# Fitting a minibinder to a Tistrella peptidase S1

This site on peptidase S1 from Tistrella poses a mixed chemical problem. Its strands and loops present nonpolar side chains, aromatic rings and backbone groups available for hydrogen bonding. A binder must cover the greasy patches while finding partners for any polar groups it buries.

The target sequence, possibly one domain of the protein, is: MFVGGCLMLCPQALAADPEGARMAAPHFGTVQLTSGFVQDPYPVGVIGGGTVPAADFVAGCPGFLGGDRPDLVLDFQAGNRPLHLYAVAASDTALVVGFPDGSWRCADDGAAGDRNPALTIDAPASGRYAIWLAGVERRDLPVPGAVIVSEVEPYR

The starting 63-residue minibinder is: QTLEEQLADLLKQVTDPEIREARIEAGLLTEPPGYEAFGISEEEFNEIMIDAFKKKLEELKSQ

Modelled complex:
């Protein structure tokens, strides 16, 4: 018998919970990097996409993501360099990033003709960055690709 | 370095099991291996990545 202060358990519409998802263990691992890391660019393969609108995480962000946990987490010790986060995938994608300070950003593949989403953080904070590769073309379609961390130059 | 060479370097880093093991051993990557959660082998994951990078390269060449 279920207990919870209600006469019966009602199925509740599952609202996006970006803060819970940001803190959950990622599907494809946690990357630990310190500014000046030697292997730069540093790519990690992921399978992104999902059923939750990215707009529930960042207003106006296109695409769909796995709303329960990140695809990848970056645990970063910042230096004096900009940090670039970008992705390579065969289909249209967006990056959704939860920052250490609790803020969120979205990068889509851009009207300027860029085919890969890219985000430059000019003065990055040290801490945990939760990263999703959102699939723009279709809900619940797996989105294989790589998320790339770099301090040198984003992929053109 | 050409765009094709850049993509090949990225793909090698993504798919090479020795690079993955070295990253884990050096404390640069921590669990889990996501492909197991999707019910696929490491070999199947690598084939998916190779296919995705090849498709991306073909897309860029057609521009």
């Amino acid at each position: 018998m279920f207990v919870g202060g209600c006469l019966m358990l009602c199925p509740q519409a599952l609202a996006a919970d970006p803060e819970g998802a940001r803190m959950a263990a990622p599907h494809f691992g946690t990357v630990q990097l310190t500014s000046g890391f030697v292997q730069d660019p540093y790519p990690v393969g992921v399978i992104g996409g999902g059923t939750v609108p990215a707009a529930d995480f960042v207003a106006g962000c296109p695409g769909f993501l796995g709303g329960d946990r990140p695809d990848l987490v970056l645990d970063f010790q910042a230096g004096n360099r900009p940090l670039h986060l970008y992705a390579v995938a065969a289909s249209d994608t967006a990056l959704v990033v939860g920052f250490p300070d609790g803020s969120w950003r979205c990068a889509d593949d851009g009207a300027a003709g860029d085919r890969n989403p890219a985000l430059t953080i000019d003065a990055p904070a040290s801490g945990r960055y939760a990263i999703w590769l959102a699939g723009v073309e279709r809900r619940d379609l797996p989105v294989p690709g790589a998320v790339i961390v770099s301090e040198v130059e984003p992929y053109r | 370095q050409t765009l094709e060479e850049q993509l090949a370097d990225l793909l090698k880093q993504v798919t090479d099991p020795e690079i993955r093991e070295a990253r884990i051993e050096a404390g640069l990557l921590t669990e889990p291996p996501g492909y197991e959660a999707f019910g696929i082998s490491e070999e199947e994951f690598n084939e998916i990545m190779i296919d995705a990078f090849k498709k991306k390269l073909e897309e860029l060449k057609s521009q």

Nothing here has been tested experimentally: all structures and binding effects are model predictions.

Initially, binder helices 1 and 3 supply mostly nonpolar contacts, while the loop after helix 2 pairs with the target's backbone. Each variant mutates the binder and is compared with the baseline, the best design so far.

## L7R

L7R, in helix 1, is predicted to bind worse. Leucine lies against target V88 and Y155. Arginine keeps V88 and hydrogen-bonds to the backbone of target R156, but leaves Y155. The new bond probably cannot repay the lost nonpolar contact.

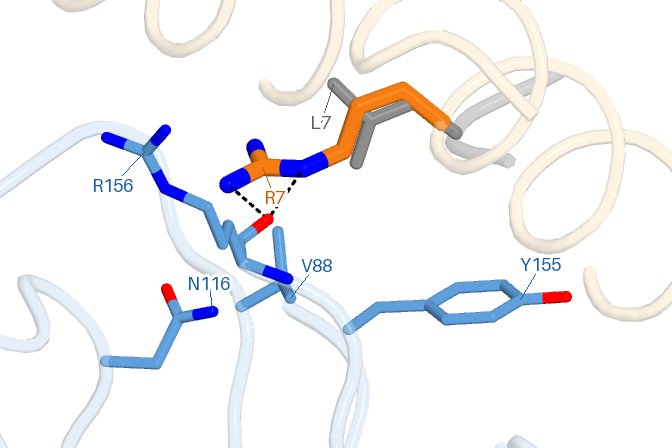
L7R near target V88, Y155 and R156, with the old side chain gray, the new one orange and target residues blue. These views use one predicted model apiece and draw its polar contacts as dashes; the text goes by what most predictions agree on, which may be fewer bonds.

## L28E

Tighter binding is predicted for L28E, in the loop after helix 2. Both residues pair backbones with target Q32. Leucine bonds to target Y42 through its backbone, whereas glutamate both hydrogen-bonds to Y42 and rests against it. An acid may suit this polar spot better than leucine. L28E joins the baseline.

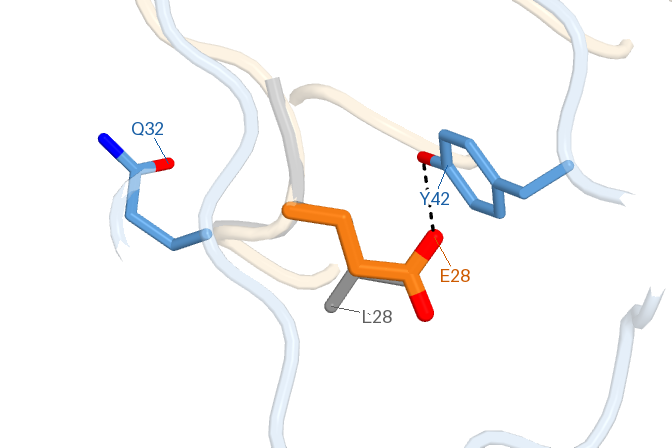
L28E beside target Q32 and Y42.

## T30F

T30F, in the same loop, is predicted to bind far more weakly. Backbone pairing with the target's own T30 survives, but a hydrogen bond to target Q32 gives way to simple contact. Phenylalanine lacks a hydroxyl and may be too bulky beside the paired backbones.

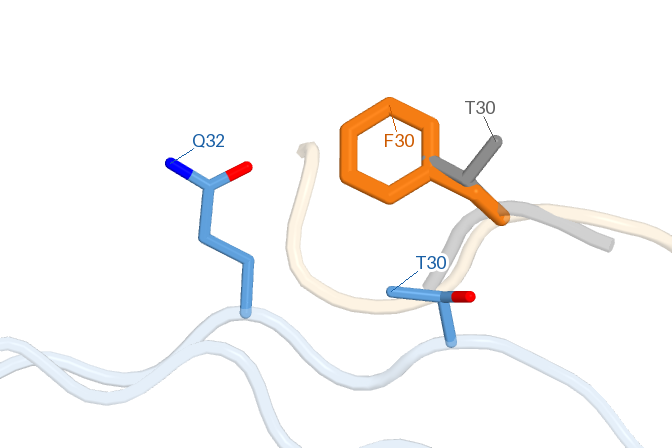
Binder T30F with target T30 and Q32.

## G34W

The loop mutation G34W leaves predicted binding about the same. Glycine's backbone bond to target H27 disappears, while tryptophan touches target F28 and binder L29 gains a backbone hydrogen bond to target Q32. These changes may cancel, and glycine stays.

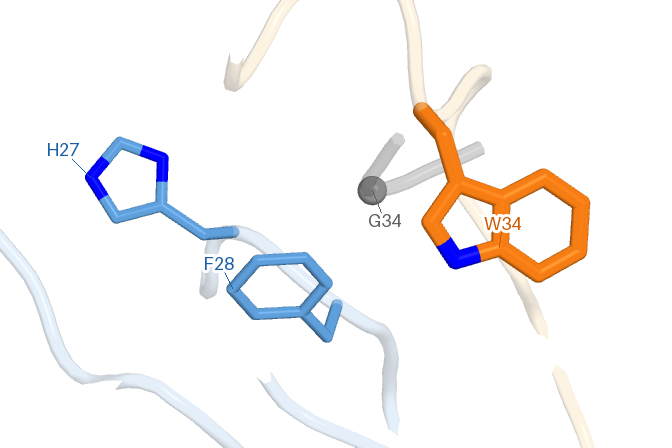
G34W near target H27 and F28.

## Q13Y

With Q13Y in helix 1, the design is predicted to bind worse. Tyrosine keeps glutamine's contact with target P43 and adds a hydrogen bond to target Q39. However, binder L3 and L7 lose target Y155, and binder L10 loses target P41. The larger ring seems to unseat its own helix.

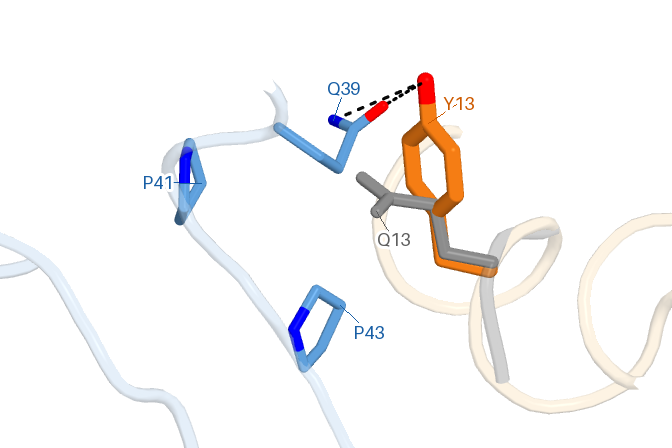
Q13Y among target Q39, P41 and P43.

## A52K

A52K, in helix 3, is predicted to bind much worse. Alanine sits against target P144. Lysine also reaches target A90, hydrogen-bonds to S91 and forms a salt bridge with E137, but the binder adopts a different pose. The original arrangement may have no room for a long, charged side chain.

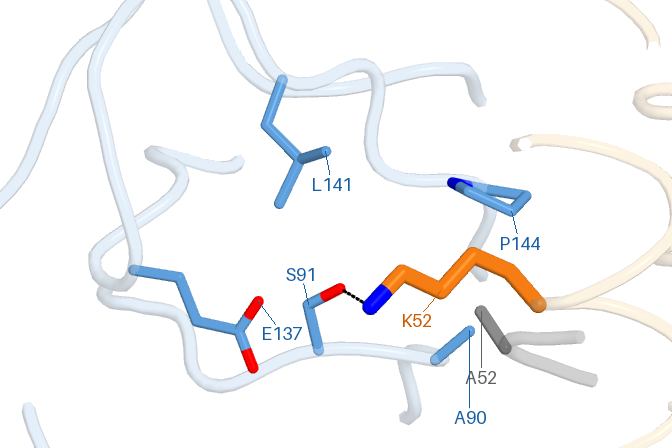
A52K with target A90, S91, E137 and P144, the old binder overlaid on the new pose.

## F53W

Much weaker binding is predicted for F53W in helix 3. Both rings touch target V88 and A146, and binder P32 even gains target H27. The contacts do not explain the drop, though the larger indole may fit poorly.

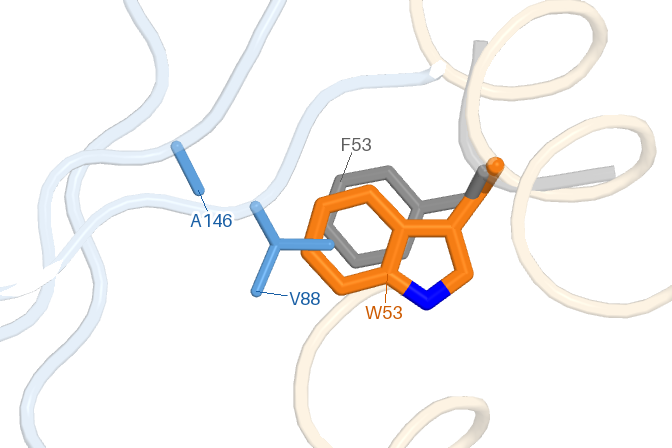
F53W against target V88 and A146.

## L10E

L10E, in helix 1, is predicted to bind far worse. Leucine covers target P41 and P43; glutamate touches target P144 instead as the pose shifts. Binder L3, V14 and T30 also lose interactions. The prolines offer a carboxylate nothing to replace its surrounding water, which plausibly drives the shift.

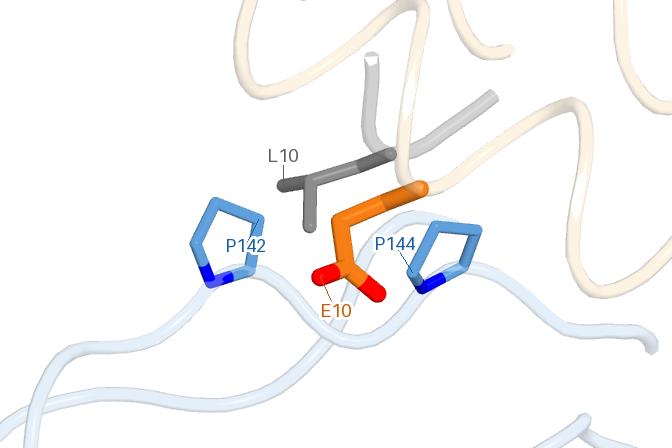
L10E near target P142 and P144, the old binder overlaid on the new pose.

## E21K

The helix 2 mutation E21K is predicted to bind better. Neither residue touches the target consistently. Elsewhere, binder P33 meets target H27, and binder Y35 settles against target F28 and I47. Binder V14 loses target G45, and binder T30 and G34 lose hydrogen bonds to target Q32 and H27, respectively. The benefit appears indirect, perhaps through charge balance or loop positioning. The baseline now carries E21K/L28E.

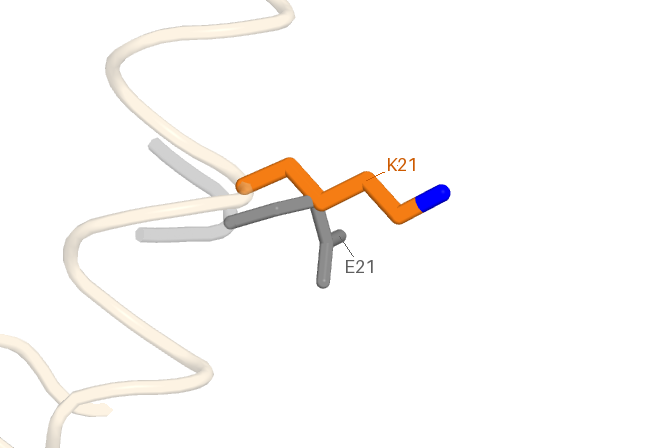
E21K, with no target residue close enough to be drawn.

## P33E

For the loop mutation P33E, the model predicts weaker binding. Proline leans on target H27, whereas glutamate pairs with its backbone and forms a salt bridge with target R69. Meanwhile, binder Y35 loses target F28 and I47, and binder F38 loses H27. Proline's rigidity may help position those aromatic side chains.

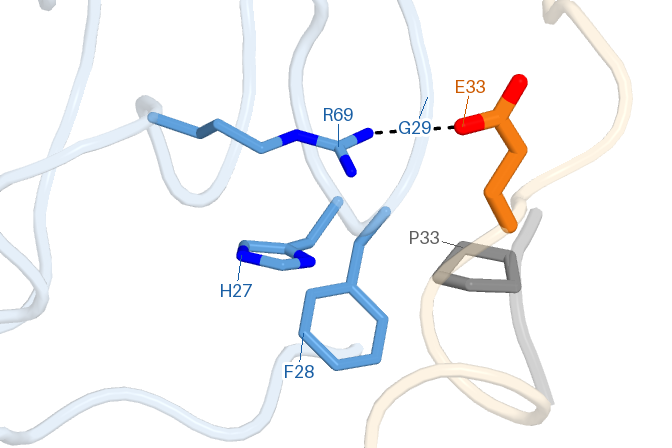
P33E with target H27, F28 and R69.

## G34P

G34P, next along the loop, is predicted to bind worse. Neither this baseline's glycine nor the proline makes steady target contact. Some nonpolar contacts appear elsewhere, but binder L3 and L7 leave target Y155, and binder T30 loses a bond to the target backbone. Since tryptophan is tolerated here, proline's backbone restriction is a likelier cause than size.

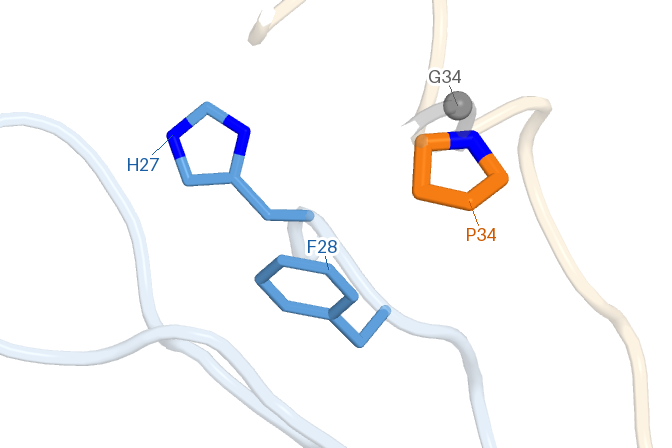
G34P near target H27 and F28.

## E31Q

Weaker binding is predicted when the loop carries E31Q. Glutamate has no steady target partner, while glutamine touches target P26 and G29. Binder T30 switches a hydrogen bond from the target backbone to target Q32, and binder Y35 loses target F28 and I47. The loop rearrangement may cost more than the new contacts provide.

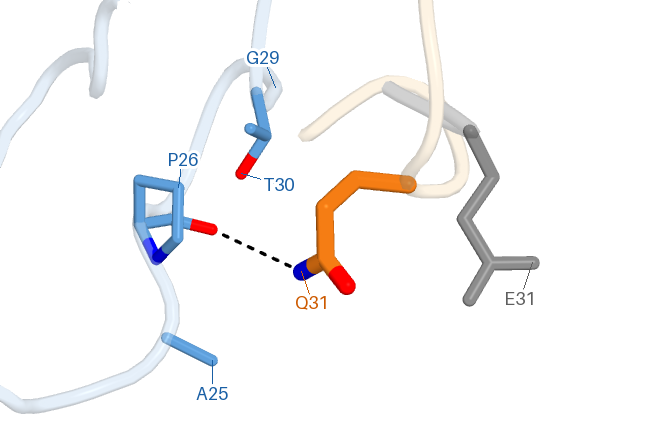
E31Q beside target P26, G29 and T30.

## T2S

T2S, just before helix 1, is predicted to bind about as well as the baseline. Neither residue engages the target steadily, so removing a methyl group plausibly matters little, although binder E59 gains contact with target R115. Threonine stays.

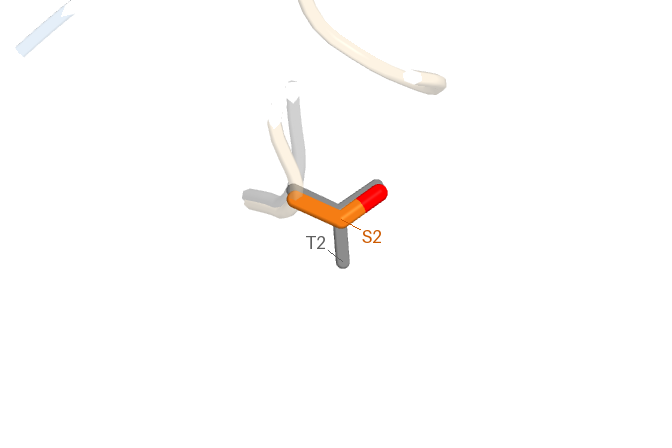
T2S, with no target residue near enough to appear.

## P33G

The loop variant P33G is predicted to bind more weakly. Glycine only grazes target H27, which proline rests against. Despite gains elsewhere, binder Y35 and I40 both lose target I47. As with glutamate here, removing proline's ring may loosen the loop's hold on this patch.

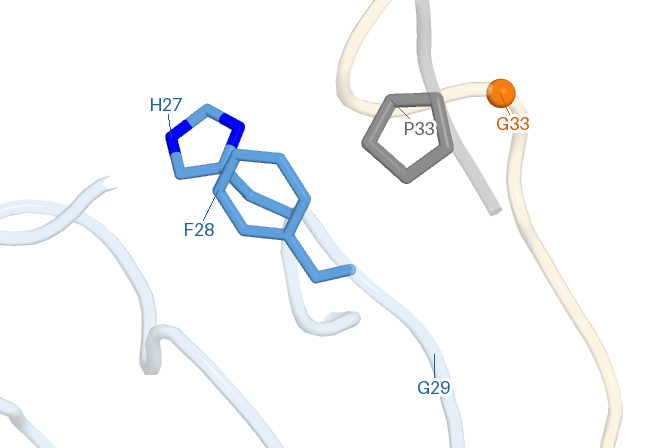
P33G near target H27, F28 and G29.

## L60A

Shortening a helix 3 side chain with L60A gives worse predicted binding. Leucine reaches target Y155, but alanine has no steady partner, and binder L7 loses Y155 too. A new hydrogen bond from binder K56 to target N116 apparently cannot compensate for uncovering the ring.

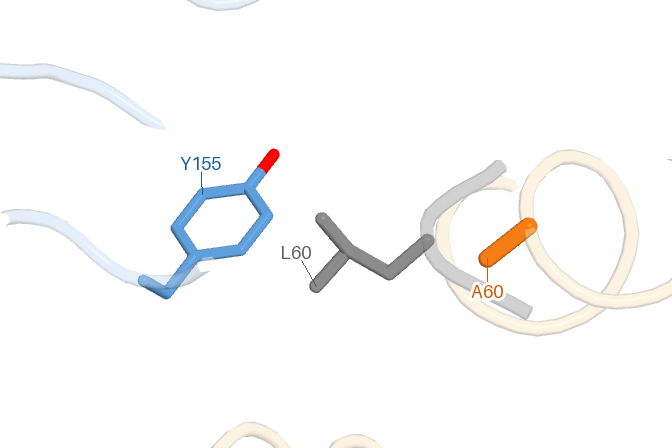
L60A beside target Y155.

## E28D

Predicted binding is essentially unchanged by E28D in the loop. Aspartate keeps the backbone pairing with target Q32 but loses target Y42, and binder R23 also loses its hydrogen bond to that tyrosine. Glutamate's advantage over leucine may therefore owe more to charge or polarity than to reaching Y42. Glutamate stays.

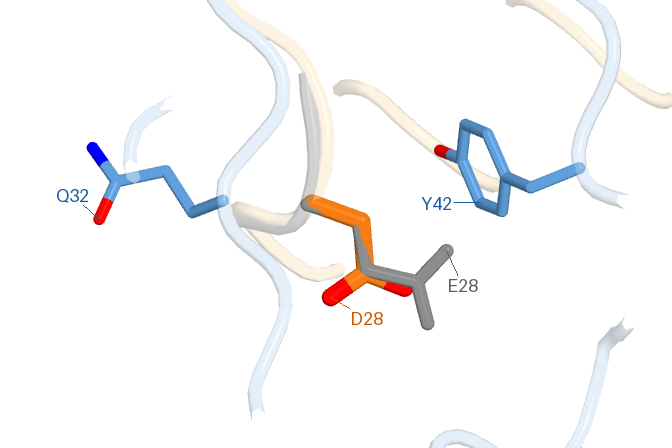
E28D with target Q32 and Y42.

## L3M

L3M, in helix 1, is predicted to bind much more weakly. Leucine contacts target Y155, whereas methionine merely brushes target R156. Binder L7 also leaves Y155, and binder I40 and A52 lose target I47 and A89, respectively. Leucine's branched shape seems to matter beyond its hydrophobicity.

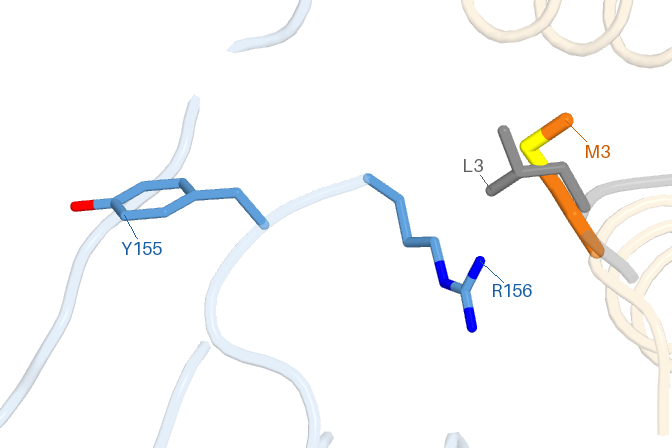
L3M near target Y155 and R156.

## The resulting design

The best design carries E21K/L28E. It is predicted to bind far better than the start, with a confidently modelled interface.

Its sequence is: QTLEEQLADLLKQVTDPEIRKARIEAGELTEPPGYEAFGISEEEFNEIMIDAFKKKLEELKSQ

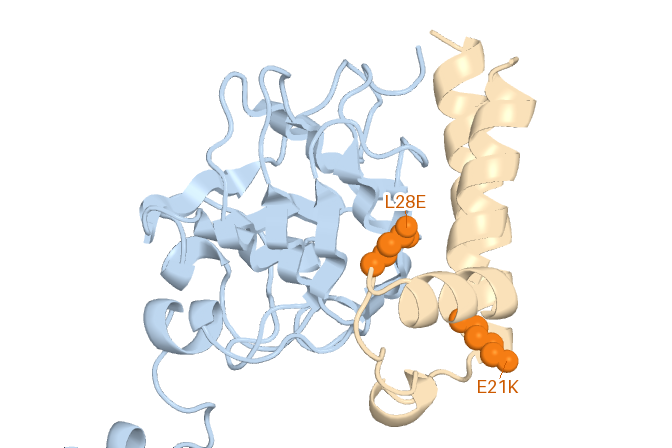
The final complex, with the target pale blue, the binder pale orange and the E21K/L28E side chains as orange spheres.

## What this target wants

The predictions favor well-fitted nonpolar side chains: binder leucines 3, 7 and 60 around target Y155, leucine 10 over target P41 and P43, and phenylalanine 53 against target V88 and A146. Small alanine at binder position 52 and glutamine at 13 fare better than the larger replacements tried.

In the binder loop, they favor backbone pairing with target T30 and Q32, an acid at 28, threonine at 30, glutamate at 31 and proline at 33. Binder Y35 and F38 cover target F28 and I47, though neither is probed by mutation. Away from the interface, lysine is preferred to glutamate at binder position 21.

The predictions argue against charges on the nonpolar patches, extra bulk at binder positions 30, 52 and 53, and proline at 34. Here, a new hydrogen bond or salt bridge is generally a poor trade when it displaces existing nonpolar contacts.